Any binder for this site on an aminoglycoside phosphotransferase from Alphaproteobacteria faces a chemical trade-off. The surface mixes helix with loop, and nonpolar side chains lie close to charged ones. Covering the nonpolar groups is favorable, but covering a polar group strips away its water, a cost best repaid with a well-placed partner.

The target sequence: MMLFTDWYCPALDLAVDRDGFRAAWQAALAPVEQDGLPRVTVLRDFHAENIMLVDGRSGIAHFGLLDFQDALVGHPAYDLASVLEDARRDVTPMVEAAMLDRYVAATGQGTAFRAAYWALAAQRNTRILGVFVRLWKRDGKPGYRQFQPRMWGLLERDLAHPVLAPVKKWFDDNVPAAKRAAAWSE

The starting binder, a nanobody: QVQLVESGGRLVQTGGSLRLSCAASGDTFGINNMGWFRQAPGKEREFVAAINLFDGGEYYADSVAGRFTISRDNAKNTVALQMNSLKPEDTAIYYCAAERLTSRGQYDMYWGQGTQVTVSS

Here is the predicted structure of the unmutated complex.
């Protein structure tokens, strides 16, 4: 998460409130950490090519709740967000909404899971924005920069959820629109 | 930008039917999906239905599947939501939404002002 303030912000000449960043995330994630939802183990060593063949094409409904081969300890909403808000896949906002609704209906989850979904999606996407700059600046891999506009679209969509209000305020105060998706466009 | 105008919301009895309509105007190039969300008092806005404007694929929330049907008029960037077998829990403000893909793979979402649907016993 601090990869955003450590790598993204300096690369774009942004001076930001780092203590405010930590405080905003602590406030947004506290309800998720205290929600009492079970932390499920998910088998994840499913063949990646099979997952990629169905995602975003015609078969996403067939594989919306994919079986994973390895046990993964974590919040189930994080795993779902990693599938639906992938930088390399074209899951549209309405398709995401439909798939989240289907998951919630199929698993008996409710409002707490939905809040967790958006909070953890935003956390993941904020981190990825920093990772792609680190890949460019430290690791000499500039190609991931092409995904930054999509990552901003995903993050800004996540930030609309009320659970993220403190984080949205921090971004509005610290990261102007010209330093978001537009900084990476033609 | 894109303007969305909903119509058709009103009071109906339980078991009744209602048809909502939404027209998109303005800079409509690149709209790929249109659909409906709803918000009941004290609740979060929730997905209802969507239709892909290129391939005709339809998506429905579990709570409305089999009762609601989304359709489009290809000539007019207009979508309709046919709502049958209405229940009191369908009472909400219904919002038309459209999404547009930008040249960098980012999606912009556009929202109408909403139309009130009230289902009485």
């Amino acid at each position: 998460m601090m990869l955003f303030t450590d790598w993204y912000c300096p690369a774009l000449d942004l001076a930001v409130d780092r203590d405010g960043f930590r405080a905003a995330w602590q406030a947004a994630l506290a309800p998720v950490e205290q929600d009492g939802l079970p932390r499920v183990t998910v088998l994840r060593d499913f063949h990646a090519e099979n997952i990629m063949l169905v995602d975003g094409r015609s078969g996403i409904a067939h594989f919306g709740l994919l079986d994973f081969q390895d046990a993964l300890v974590g919040h189930p909403a994080y795993d779902l967000a990693s599938v639906l808000e992938d930088a390399r896949r074209d899951v549209t906002p309405m398709v995401e909404a439909a798939m989240l609704d289907r998951y919630v209906a199929a698993t008996g989850q409710g409002t707490a899971f939905r809040a967790a979904y958006w909070a953890l999606a935003a956390q993941r996407n904020t981190r990825i924005l920093g990772v792609f700059v680190r890949l460019w600046k430290r690791d000499g891999k500039p190609g991931y920069r092409q995904f930054q506009p999509r990552m901003w679209g995903l993050l800004e969509r996540d930030l609309a959820h009320p659970v993220l209000a403190p984080v949205k305020k921090w971004f509005d105060d610290n990261v102007p629109a010209a330093k978001r998706a537009a900084a990476w466009s033609e | 930008q894109v303007q969305l105008v909903e119509s058709g919301g009103r009071l109906v009895q339980t078991g009744g039917s209602l048809r909502l309509s939404c027209a998109a105007s303005g800079d409509t190039f690149g709209i790929n999906n249109m659909g409906w969300f709803r918000q009941a008092p004290g609740k979060e806005r929730e997905f209802v239905a969507a239709i892909n404007l290129f391939d005709g694929g339809e998506y429905y929330a579990d709570s409305v599947a089999g009762r609601f049907t989304i359709s489009r008029d290809n000539a007019k960037n207009t979508v309709a939501l046919q709502m049958n077998s209405l229940k009191p829990e369908d009472t909400a403000i219904y919002y038309c939404a459209a999404e547009r893909l930008t040249s960098r793979g980012q999606y912009d979402m556009y929202w109408g002002q909403g139309t009130q649907v009230t289902v009485s016993s």

Numbering runs sequentially along each chain, with no antibody scheme. Nothing here is a binding measurement: all structures and outcomes are computed predictions. Each candidate makes a few swaps in the parent, the best design so far, and is compared with it.

At the start, the nanobody's CDR3 lies against target D90, T92, P93 and M94 and reaches toward P149 and G153. CDR1 also meets T92 and M94, while CDR2 and the framework cover the helix that continues from there.

The first candidate combines A98→K, E99→L and M109→F in CDR3, and is expected to hurt a great deal. In the parent, binder E99 hydrogen-bonds to target T92 and the backbone of M94, while binder M109 rests on target P93. Leucine cannot make those bonds, and the other swaps add bulk nearby. The model finds no convincing placement for this variant, so these explanations are inferences from the parent.

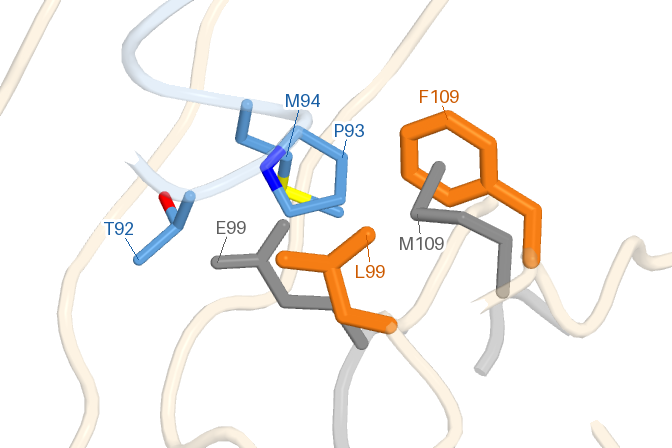
E99→L and M109→F near target T92, P93 and M94, with old side chains gray, new ones orange and target residues blue. These views use one predicted model apiece and draw its polar contacts as dashes; the description keeps to bonds found in a majority of the models.

With N32→R, R104→S and Y107→M, predicted binding is badly hurt. Binder Y107 hydrogen-bonds to target D90 and lies across T92 and P93. Methionine offers neither the hydroxyl nor the flat ring, a plausible reason that no reliable pose emerges. Serine also shortens the side chain resting on target P149, and binder N32 only grazed T92, but the effects cannot be separated.

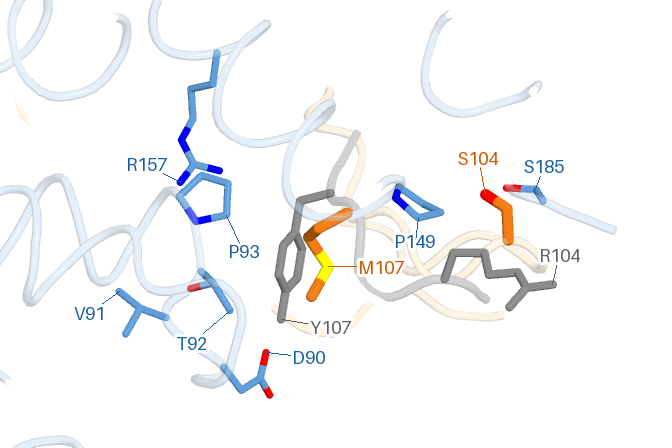
Y107→M and R104→S beside target D90, T92, P93 and P149.

N32→M, G35→L and Y107→N together are expected to hurt severely. Asparagine can hydrogen-bond, but is probably too short to replace tyrosine across target D90, T92 and P93. Binder G35, which just brushes target M94, may also lack room for a leucine. The complex becomes too uncertain to show new contacts.

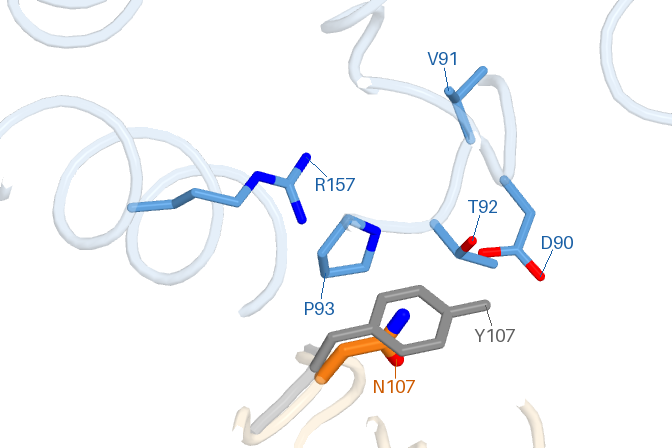
Y107→N with target D90, T92 and P93.

Next come A50→W, A97→D and G105→T, which should hurt substantially. Binder A50 in CDR2 sits against target M94, binder A97 skims the same methionine, and binder G105 is just within reach of target R150. All three small residues grow, and aspartate brings a charge toward a nonpolar patch. Crowding or charge burial could explain the lack of a dependable pose.

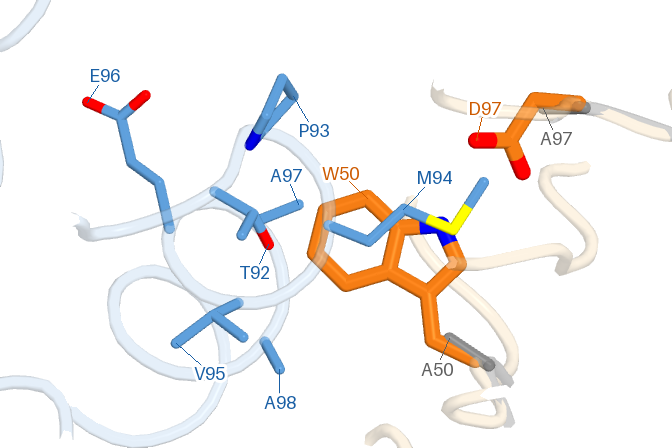
A50→W and A97→D around target M94 and its neighbors.

For E99→D, Q106→P and M109→Q, the expectation is that they hurt heavily. Aspartate keeps the charge of binder E99 but is a carbon shorter, so it may not reach target T92 and the M94 backbone. Proline restricts the loop where it meets target G153, and glutamine puts a polar group against target P93. Any of these could be why the model cannot settle on a complex.

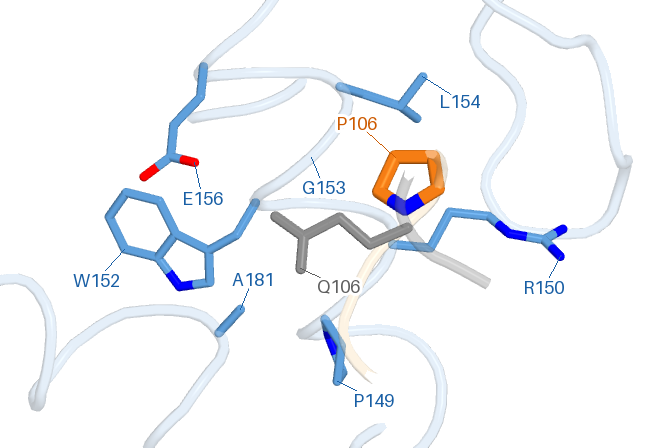
Q106→P near target P149, R150, G153 and E156.

N32→K with R104→L is expected to help. Where binder N32 hardly reached target T92, lysine now lies against it and forms a salt bridge with D90. Binder R104 rested on target P149, whereas leucine lightly touches P149, A181, A182 and S185, a largely nonpolar setting that plausibly suits it.

The framework contacts change too. Binder E44 gains a hydrogen bond to target T111 and a salt bridge with R114, and binder F47 gains a backbone hydrogen bond to target D101. Some packing by binder F47, A50 and Y59 is lost. Neither swap can take sole credit, and both are carried into the new parent.

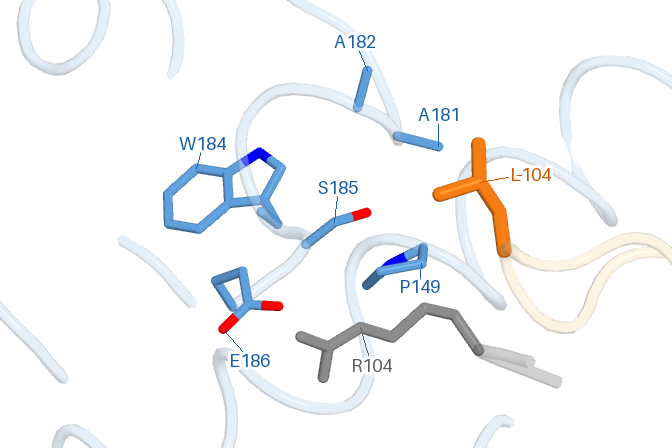
R104→L among target P149, A181, A182 and S185.

On that parent, N33→V, L53→V and R100→K are expected to hurt sharply. Binder N33 now only grazes target T92 and M94, and binder L53 and R100 have no lasting contact with the target. The contacts therefore don't explain why the pose becomes unreliable. A change in loop shape is possible, but that is a guess.

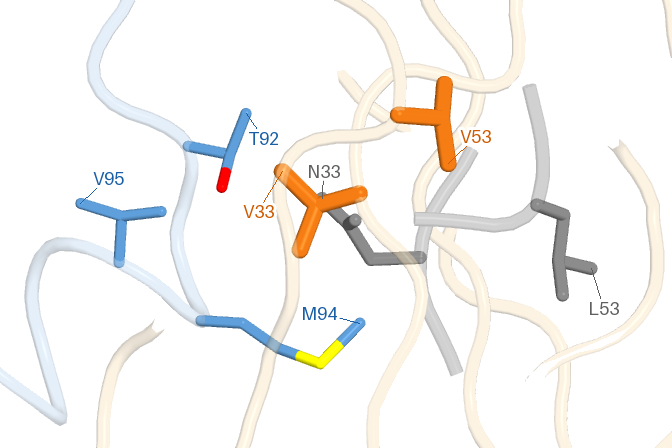
N33→V and L53→V, shown with target T92, M94 and V95.

Combining G35→A, E99→I and Y107→N should also hurt a lot. Isoleucine cannot reproduce the hydrogen bonds from binder E99 to target T92 and M94, and asparagine removes the ring covering target T92 and P93. Alanine adds a methyl near M94. With neighboring supports altered together, it is unsurprising that no credible arrangement appears.

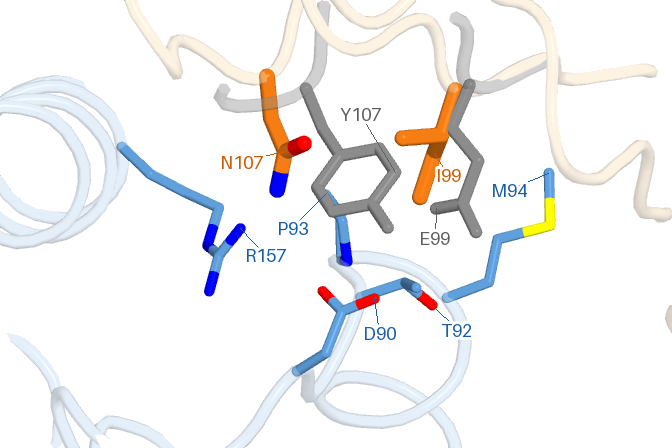
Y107→N and E99→I against target D90, T92, P93 and M94.

E99→Q and Y107→W are expected to hurt markedly, although both are chemically conservative. Glutamine keeps glutamate's length but loses its charge and trades an acceptor oxygen for a donor, which may suit target T92 and the M94 backbone poorly. Tryptophan is aromatic, but it is wider than tyrosine and lacks the hydroxyl to offer target D90. The model gives no trustworthy pose, suggesting that at least one position needs a close match.

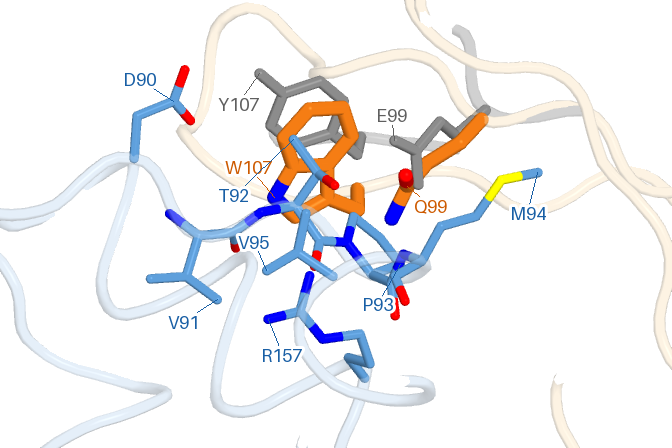
Y107→W and E99→Q with target D90, T92, P93 and M94.

A candidate with A98→Y, L104→T and Y107→I is predicted to hurt binding considerably. It puts a large ring where binder A98 skims target M94, and shortens the leucine near target A181 and A182. It also gives up the ring and hydroxyl that binder Y107 presents to target D90, T92 and P93. Its placement is unresolved, so the blame stays shared.

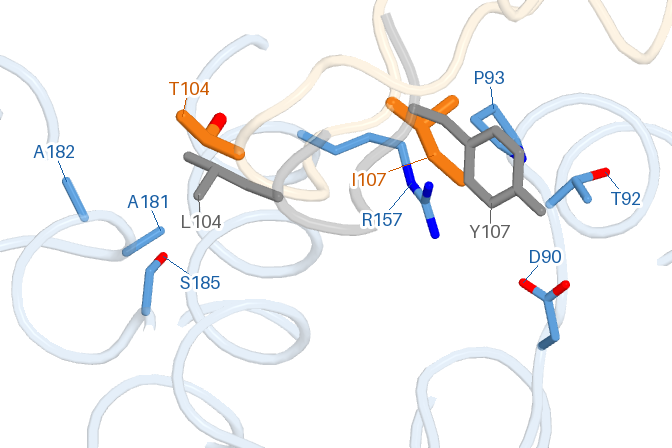
Y107→I and L104→T near target D90, T92, P93, A181 and A182.

N33→V, F54→R and R100→K are expected to help. Valine packs against target T92, M94 and V95, a mostly nonpolar cluster that asparagine only brushed. Binder F54 had no stable contact, but arginine there forms a salt bridge with target D90. Binder K100, like the arginine before it, has no steady partner on the target.

The pose shifts as well. Binder K32 loses its salt bridge and its contact with target T92, and now simply rests on D90. Binder N52 gains a hydrogen bond to the D90 backbone, binder F47 gains packing on target M94, and binder F37 leaves target A97.

N33→V and R100→K were also in the unfavorable candidate containing L53→V. Either F54→R makes this combination work, or L53→V spoiled that one, or both. All three swaps enter the new parent.

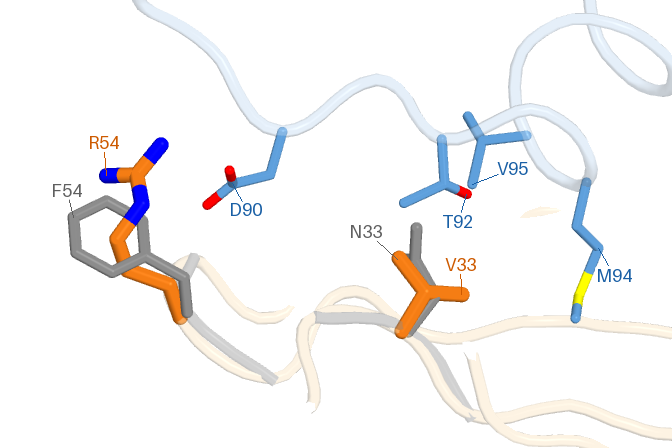
N33→V and F54→R with target D90, T92, M94 and V95.

The pair N52→R and L104→A is expected to hurt greatly. Binder N52 hydrogen-bonds to the target D90 backbone, and the much longer arginine may not preserve that geometry, especially with binder K32 and R54 already nearby. Binder L104 now sits on target A181 and A182, which alanine may be too short to reach. No well-defined complex remains to distinguish these possibilities.

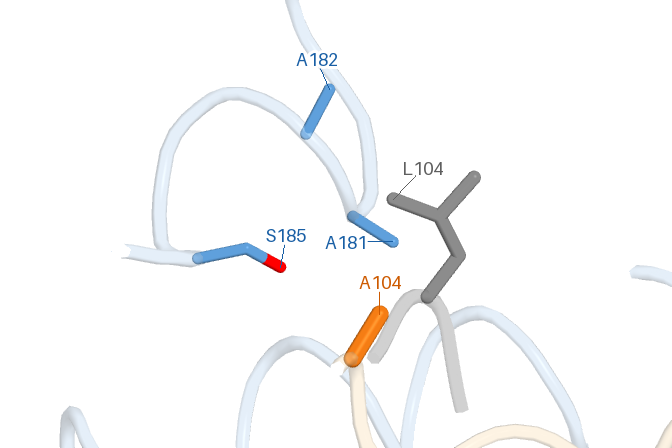
L104→A beside target A181, A182 and S185.

L104→K plus G105→L should hurt badly. Lysine brings a charge to the target alanines that leucine covered. Binder G105 passes close to target P149, R150 and G153, where a side chain might collide or change the turn of the loop. The model cannot place this variant with confidence.

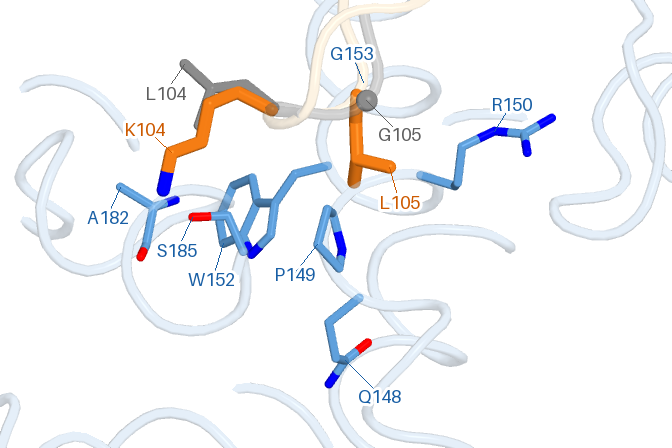
L104→K and G105→L near target P149, R150, G153 and A182.

With K32→H, L101→Y and Q106→N, predicted binding is again hurt by a wide margin. In the parent, binder K32 rests on target D90, binder L101 lies against target R150, and binder Q106 hydrogen-bonds to target E156. Histidine is usually neutral, tyrosine is bulkier and asparagine has less reach. Each could weaken a contact, but without a firm pose none can be singled out.

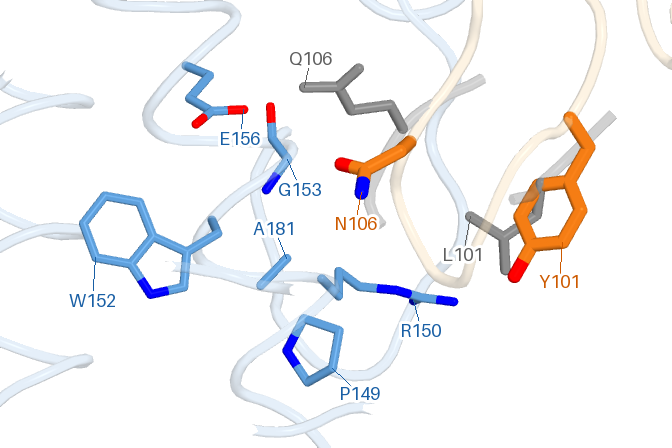
Q106→N and L101→Y around target R150, G153 and E156.

E99→Y together with G105→Q is expected to hurt strongly. Tyrosine puts a large ring where glutamate's carboxylate meets target T92 and the M94 backbone. Glutamine adds bulk to the close approach to target P149, R150 and G153. Lost hydrogen bonds and crowding are both reasonable explanations for the absence of a convincing complex.

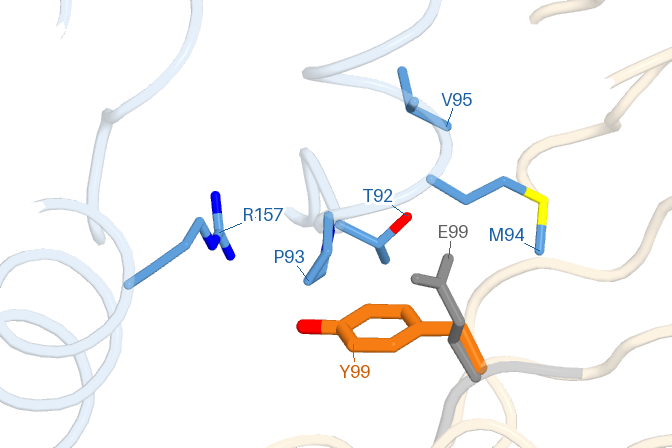
E99→Y with target T92, P93 and M94.

The best design overall carries N32→K, N33→V, F54→R, R100→K and R104→L. Its predicted binding is far better than that of the starting nanobody, although the modelled interface is only moderately confident.

Its sequence: QVQLVESGGRLVQTGGSLRLSCAASGDTFGIKVMGWFRQAPGKEREFVAAINLRDGGEYYADSVAGRFTISRDNAKNTVALQMNSLKPEDTAIYYCAAEKLTSLGQYDMYWGQGTQVTVSS

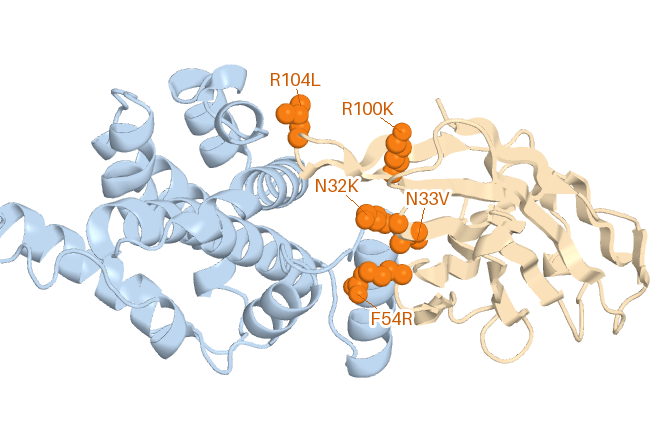
The whole final complex, with the target pale blue, the binder pale orange and side chains that differ from the start as orange spheres.

The predictions favor a binder centered on the target stretch from D90 to V95. Target M94 takes nonpolar cover from binder V33, F37, F47 and M109, with V33 and Y59 also covering target V95. Within that patch, glutamate at binder 99 supplies hydrogen bonds to target T92 and the M94 backbone, and tyrosine at binder 107 lies over target T92 and P93. Every candidate changing either residue fares much worse, though always with other swaps present.

At target D90, the favored arrangement is nearby positive charge, with binder R54 making the salt bridge and K32 alongside, plus a short polar N52 for the backbone. Farther out, it has leucines at binder 104 and 101 against target A181, A182 and R150. Binder Q106 reaches target E156, and binder D62 pairs with target R102.

The predictions argue against enlarging the small binder residues at 35, 50, 97, 98 and 105, shortening or charging L104, or assuming that similar residues can replace E99 and Y107. These cautions all come from combined swaps. What they favor is keeping that central pair while adding nonpolar packing and a charge partner for target D90 around it.